The target was an Rrf2 family transcriptional regulator from Thermodesulfobacteriota.

Target sequence: MLTISNKSRYGIAALLALAEFYNSGLLQIKDLASRCDIPHQFLEQIFNRLGKAGIVKSTRGKNGGYELAKPPGHITVLHIVNALEGDIAFVSKSEEKNDVIVELFREAEKNIKKVLSVSLAELVGRQQTLRKSIIYDI

Starting nanobody, numbered sequentially: QVQLQESGGGLVQPGGSLRLSCAASGSTSGISSMGWYRQAPGKQRELVAAITSRGSTVYADSVKGRFTISRDNAKNTVYLQMNSLKPEDTAVYYCTAYDRLRDELYWGQGTQVTVSS

Here is the predicted structure of the unmutated complex.
Amino acid sequence: MLTISNKSRYGIAALLALAEFYNSGLLQIKDLASRCDIPHQFLEQIFNRLGKAGIVKSTRGKNGGYELAKPPGHITVLHIVNALEGDIAFVSKSEEKNDVIVELFREAEKNIKKVLSVSLAELVGRQQTLRKSIIYDI
Amino acid sequence: QVQLQESGGGLVQPGGSLRLSCAASGSTSGISSMGWYRQAPGKQRELVAAITSRGSTVYADSVKGRFTISRDNAKNTVYLQMNSLKPEDTAVYYCTAYDRLRDELYWGQGTQVTVSS
Repeated sequence: MLTISNKSRYGIAALLALAEFYNSGLLQIKDLASRCDIPHQFLEQIFNRLGKAGIVKSTRGKNGGYELAKPPGHITVLHIVNALEGDIAFVSKSEEKNDVIVELFREAEKNIKKVLSVSLAELVGRQQTLRKSIIYDI
Repeated sequence: QVQLQESGGGLVQPGGSLRLSCAASGSTSGISSMGWYRQAPGKQRELVAAITSRGSTVYADSVKGRFTISRDNAKNTVYLQMNSLKPEDTAVYYCTAYDRLRDELYWGQGTQVTVSS
């Protein structure tokens, strides 16, 4: 069964929290881990990779922390998944292009990438709408 | 200060099981997550599994489905049930505990797990 990894799930959850706080200052890993209920040790690994990929930036020091390196509208789920898992591929790039089976799976791959091209800003909006539906769903 | 006491390591045949335990003592009120790292000879230390006080877990891909982490918050103790052990699991296993109040990661002394072929 194809499943989303814990690395991607937790990375996206933590980045959604950063997106919500985009204009409110820096957040530390300990606060993100507590807020998202993610083991601190694992979130440190995730953010090291996100930093190398240019998705977050850190400020060192006692009052330091993390913020998004770009506005939430400029960061997609696909960017995050690529940074954490590598490129999404069903077939090797060296496979024959004239194989109907290869072409079918390349099409599936393309469509998955299109769906994952949703921004963090859009996801924040969807999350806020869902929270309102739960609160006002009488 | 937090002290971590590990137990349960040893020698086991491939396919066997071991259960590691790690109890935290001292100033434990700030501990949020506990977990296990391992280091095989000549390799870098790697995160094996971790668990929050609320029960959220993560596992290394190499141990998913075989290892189970659990935690007794009242005893400040974390457990690692290791089933279907392979020679590749041979390593020193280190308990860790993160102290959120002090922003510090504490380490145990390590316990040897050896899976003989």

All structures and effects on binding described here were computational predictions, not measurements.

Trial 1 paired the nanobody edits R54→Y and Y98→N, which were predicted to destabilize the complex greatly. In the parent, the best design so far, R54 lay against target D37 and Y98 against target K30 and H40. The variant could not be placed reliably; losing a positive charge near aspartate, or an aromatic packing surface, might explain why.

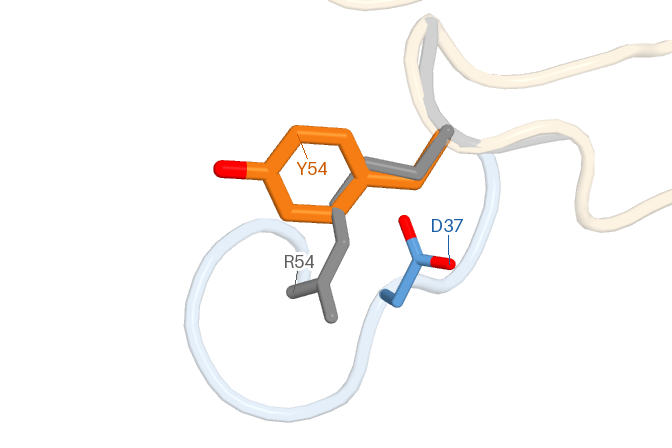
R54→Y overlaid on the parent's pose near target D37, with the old side chain gray, the new one orange and target residues blue. The close-ups each come from a single predicted structure, whose polar contacts are dashed; some don't hold up in repeat predictions, and the text doesn't count them.

Trial 2, V58→D with R100→V, gave a far poorer predicted binder with no dependable pose. V58 had touched target Y10, P39 and F42, a nonpolar patch probably ill suited to a carboxylate. R100 had formed a salt bridge with target D31 and rested on S34, and valine could not replace its charge. Either edit could have been responsible.

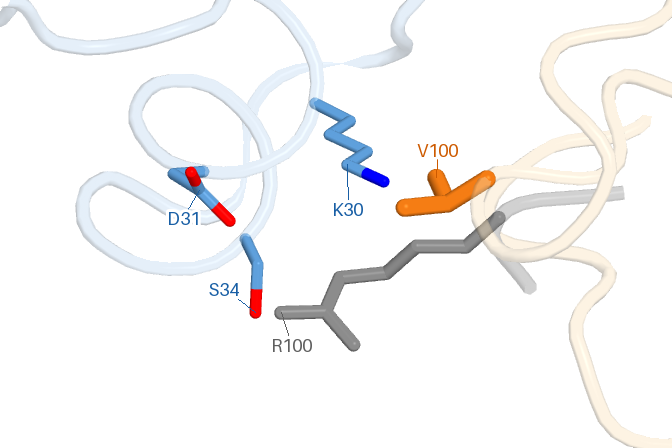
R100→V on the parent's pose, with target K30, D31 and S34.

In trial 3, Y98→F and R100→K underperformed badly in silico. Both were conservative, keeping a ring for target K30 and H40 and a positive charge for target D31, yet no convincing complex emerged. Perhaps the tyrosine hydroxyl mattered, or lysine could not match the reach and forked hydrogen bonding of arginine.

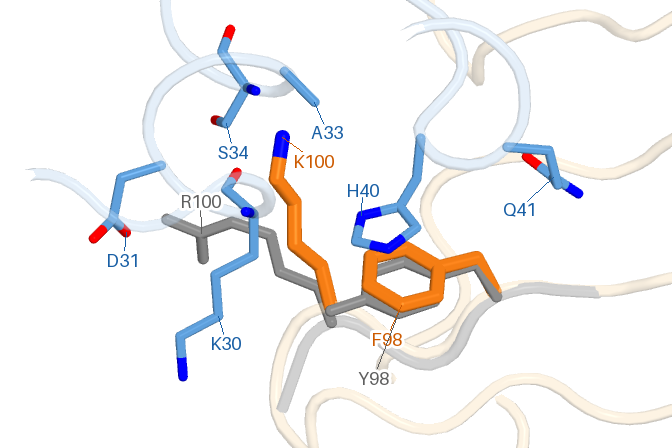
Y98→F and R100→K on the parent's pose, near target K30, D31, S34 and H40.

Trial 4 combined T52→K with R100→I and was computed to be highly unfavorable, leaving the binding mode unresolved. In CDR2, T52 had hydrogen-bonded to target D37 while fitting against D37, I38 and P39. Lysine may have been too long for that niche, but isoleucine also removed the charge that paired with target D31.

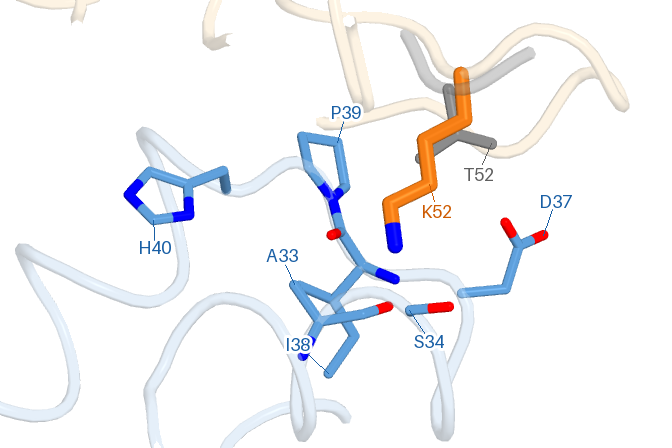
T52→K on the parent's pose, beside target D37, I38 and P39.

Y98→L and R100→E, in trial 5, were predicted to destabilize the complex severely, and no trustworthy pose resulted. Leucine removed the ring beside target K30 and H40, while glutamate would be expected to repel target D31. Every replacement of binder R100 had fared badly, though always alongside another edit.

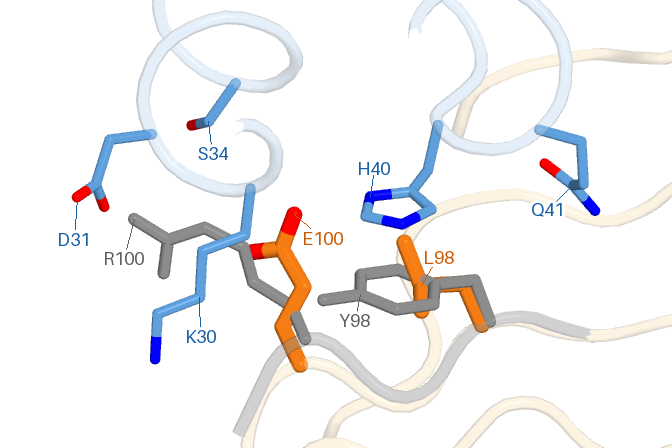
Y98→L and R100→E on the parent's pose, near target K30, D31 and H40.

Trial 6 made the single edit S33→Q and produced a much poorer predicted binder. This CDR1 serine had nestled against target P39 and hydrogen-bonded to Q41 and the backbone of H40. The variant had no reliable placement. Because glutamine can also form hydrogen bonds, its extra length was the likelier problem.

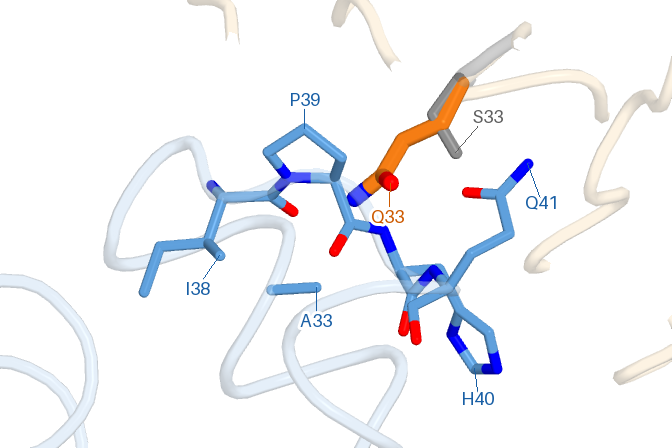
S33→Q on the parent's pose, with target P39, H40 and Q41.

Trial 7, V58→A with Y98→F, outperformed the parent in silico, and both edits were carried forward. A58 kept contact with target F42 but gave up Y10 and P39, while F98 still lay against target K30 and H40. These contacts did not explain the gain. The hydroxyl did appear dispensable, however, which pointed to R100→K as the trouble in trial 3.

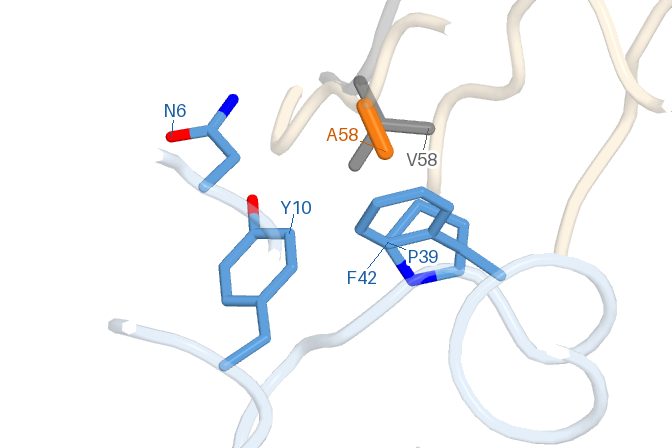
V58→A with target N6, Y10, P39 and F42.

In trial 8, S56→N and F98→W were computed to be roughly neutral, so the parent stayed. Asparagine reproduced serine's hydrogen bonds to target D37. Tryptophan added a hydrogen bond to target H40 but left target K30, which also lost its packing with binder R100 and gained a salt bridge to binder D103. These exchanges may have cancelled out.

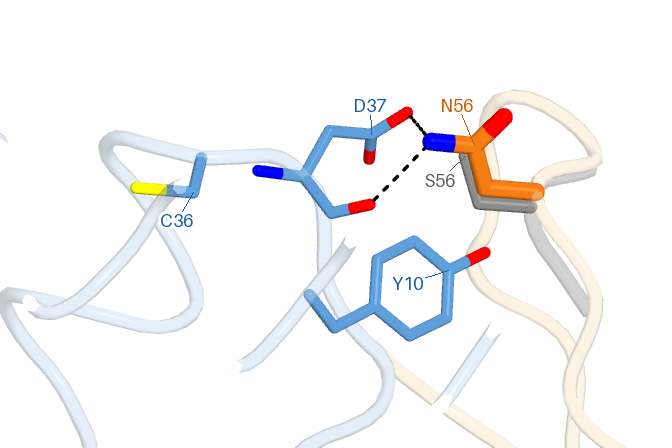
S56→N with target Y10, C36 and D37.

Trial 9 introduced T96→V and F98→Y, and the variant underperformed by a wide margin in silico, without a credible pose. T96 had hydrogen-bonded to target Q41, and valine offered a similar shape with no polar group. Since the starting design had accommodated Y98, suspicion fell mainly on valine, although it was not tested alone.

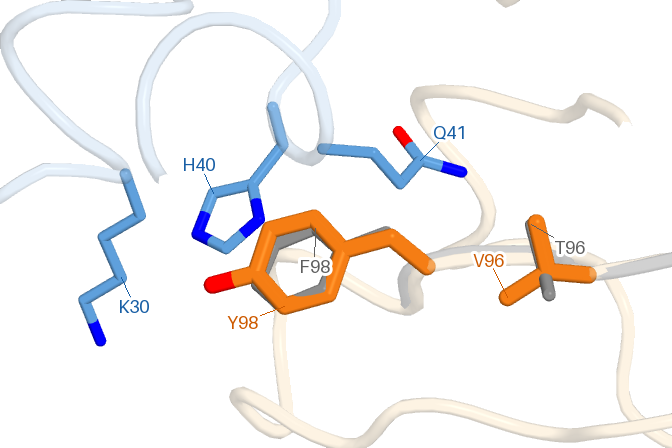
T96→V and F98→Y on the parent's pose, with target K30, H40 and Q41.

L105→S, the only edit in trial 10, was predicted to stabilize the complex and was kept. Leucine had leaned on target Q41, whereas serine made no lasting contact. Meanwhile binder D103 gained a salt bridge with target K30, and binder T96 went from hydrogen bonding with Q41 to simply packing against it. The benefit therefore seemed indirect, perhaps because a smaller residue let CDR3 settle differently.

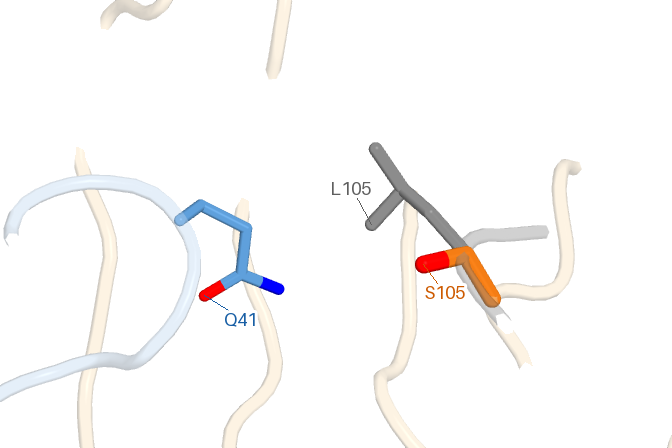
L105→S with target Q41.

Trial 11, T96→N with L101→S, yielded a better predicted binder that became the parent. N96 restored a hydrogen bond to target Q41, and binder A50 gained contacts with target Q41 and F42. Position 101 had no persistent contact before or after. An amide suits a glutamine partner because both can donate and accept hydrogen bonds, but the two edits' contributions could not be separated.

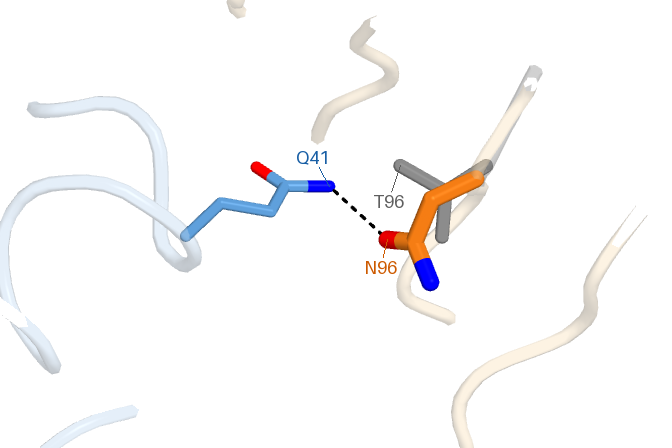
T96→N with target Q41.

In trial 12, S33→T was computed to be unfavorable. Threonine still touched target P39 and kept one hydrogen bond to Q41, but lost the backbone hydrogen bonds involving H40 and Q41. As glutamine had suggested, space here seemed tight, with even one added methyl group disturbing the geometry.

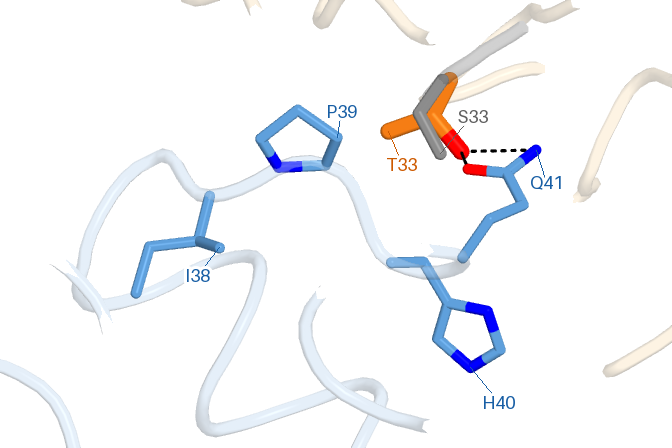
S33→T with target I38, P39, H40 and Q41.

Trial 13 tested Y59→V, which left predicted binding essentially unchanged and was not retained. Both residues only grazed target F42, so this side chain probably contributed little to the interface.

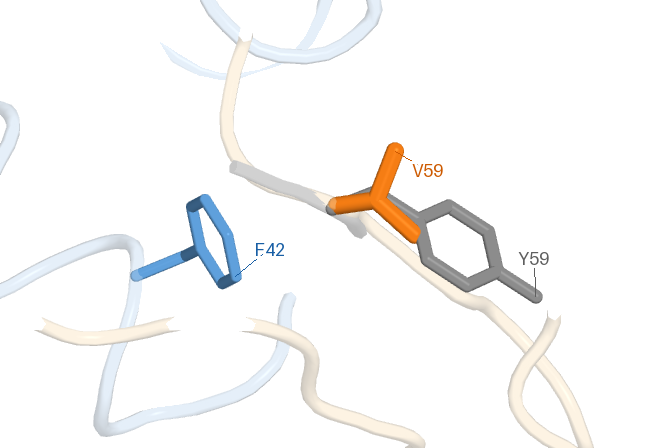
Y59→V with target F42.

With G35→N and F98→Y, trial 14 underperformed the parent in silico. N35 formed a hydrogen bond to target Q41, which glycine had only brushed, and binder L47 reached target Q45. Y98 kept target H40 but traded K30 for Q41. However, binder S33 lost target P39 and the H40 backbone, and binder Y37 lost Q41. Crowding around Q41 may have cost more than the new bond supplied.

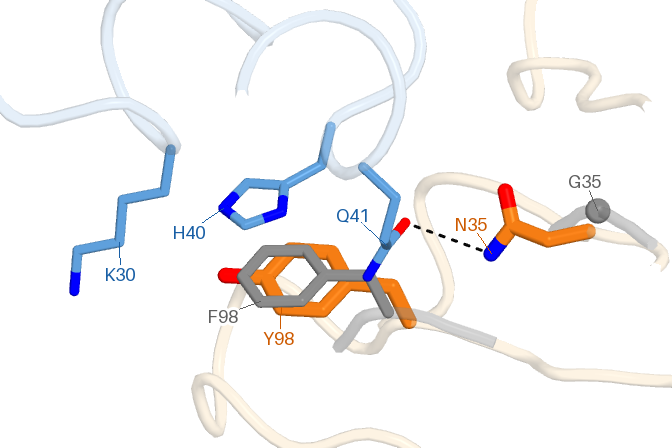
G35→N and F98→Y with target K30, H40 and Q41.

Trial 15 joined S33→Y to A58→P and was predicted to destabilize the complex sharply, with no clear binding mode. Tyrosine was probably too bulky for serine's place against target P39, H40 and Q41. Proline might also have distorted the binder's backbone where A58, by this stage, touched target Y10 and F42.

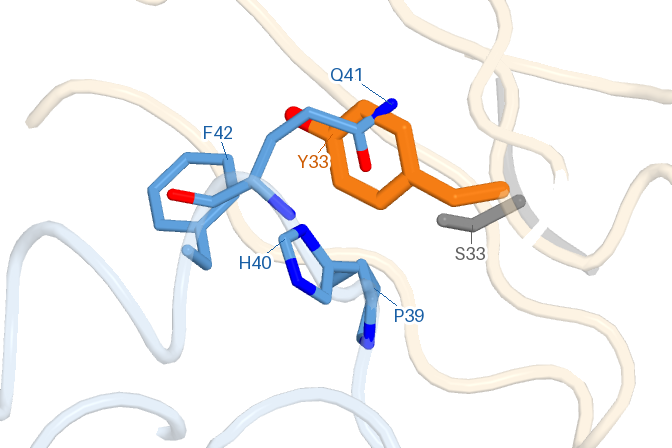
S33→Y on the parent's pose, with target P39, H40, Q41 and F42.

In trial 16, G35→Y and T52→V made a far poorer predicted binder whose placement was uncertain. Tyrosine put a large ring near target Q41 where there had been no side chain. Valine kept the branched shape of T52 but lacked the hydroxyl for bonding to target D37. Either change could have disrupted the fit.

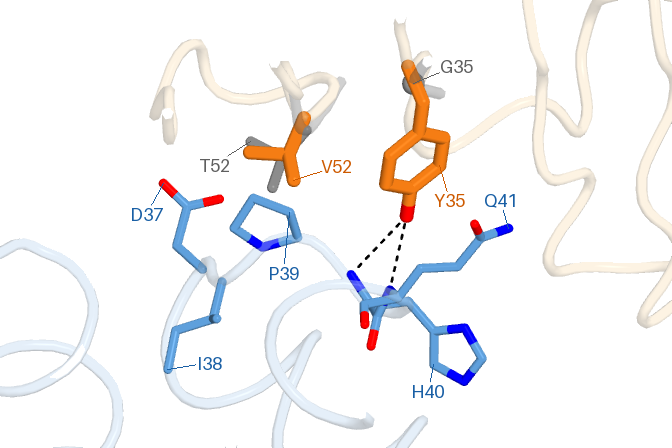
G35→Y and T52→V with target D37, I38, P39, H40 and Q41.

Trial 17, F98→L alone, was computed to be strongly unfavorable. Leucine touched target H40 and Q41 instead of K30 and H40. Binder S33 again lost target P39 and the H40 backbone, and binder A50 lost Q41. A flat ring at position 98 apparently helped support the neighboring contacts in a way that hydrophobicity alone could not.

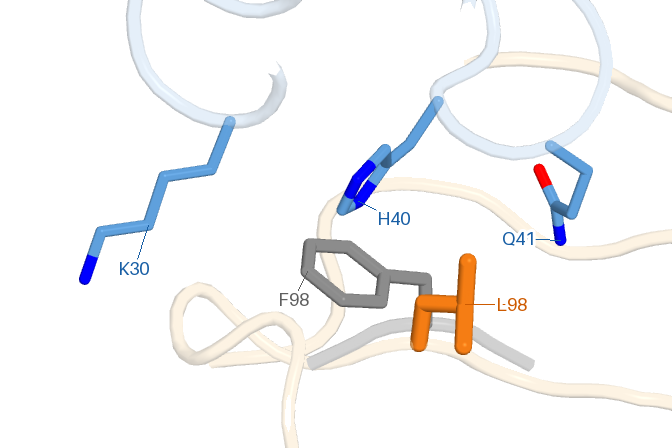
F98→L with target K30, H40 and Q41.

The best design overall came from trial 11 and carried V58→A, T96→N, Y98→F, L101→S and L105→S. It was a far better predicted binder than the starting nanobody, although its interface was modelled with only moderate confidence.

Final sequence: QVQLQESGGGLVQPGGSLRLSCAASGSTSGISSMGWYRQAPGKQRELVAAITSRGSTAYADSVKGRFTISRDNAKNTVYLQMNSLKPEDTAVYYCNAFDRSRDESYWGQGTQVTVSS

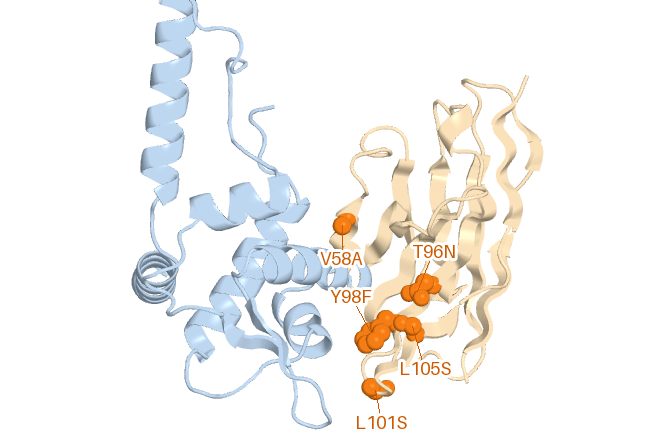
The final complex, with the target pale blue, the binder pale orange and side chains that differ from the start as orange spheres.

The predictions favored a binder that fitted closely around the target stretch from D37 to F42 using compact polar side chains. Binder S33 bonded to the target's H40 backbone and Q41, binder N96 to Q41, and binder T52 and S56 to D37, with asparagine apparently tolerated at 56. Position 98 favored an aromatic ring against target H40: phenylalanine was retained, and a tryptophan variant did about as well. Binder Y37, L47, A50 and A58 supplied the surrounding packing. Complementary charges completed the site, pairing binder R100, D103 and D61 with target D31, K30 and K7, respectively, though the two binder aspartates were never edited. At position 105, serine was preferred to leucine.

The clearest things to avoid, each shown by single edits, were enlarging binder S33 and exchanging the ring at 98 for leucine. Paired edits argued more tentatively against replacing R100 or T52, adding bulk at G35, placing valine at 96, or placing aspartate or proline at 58.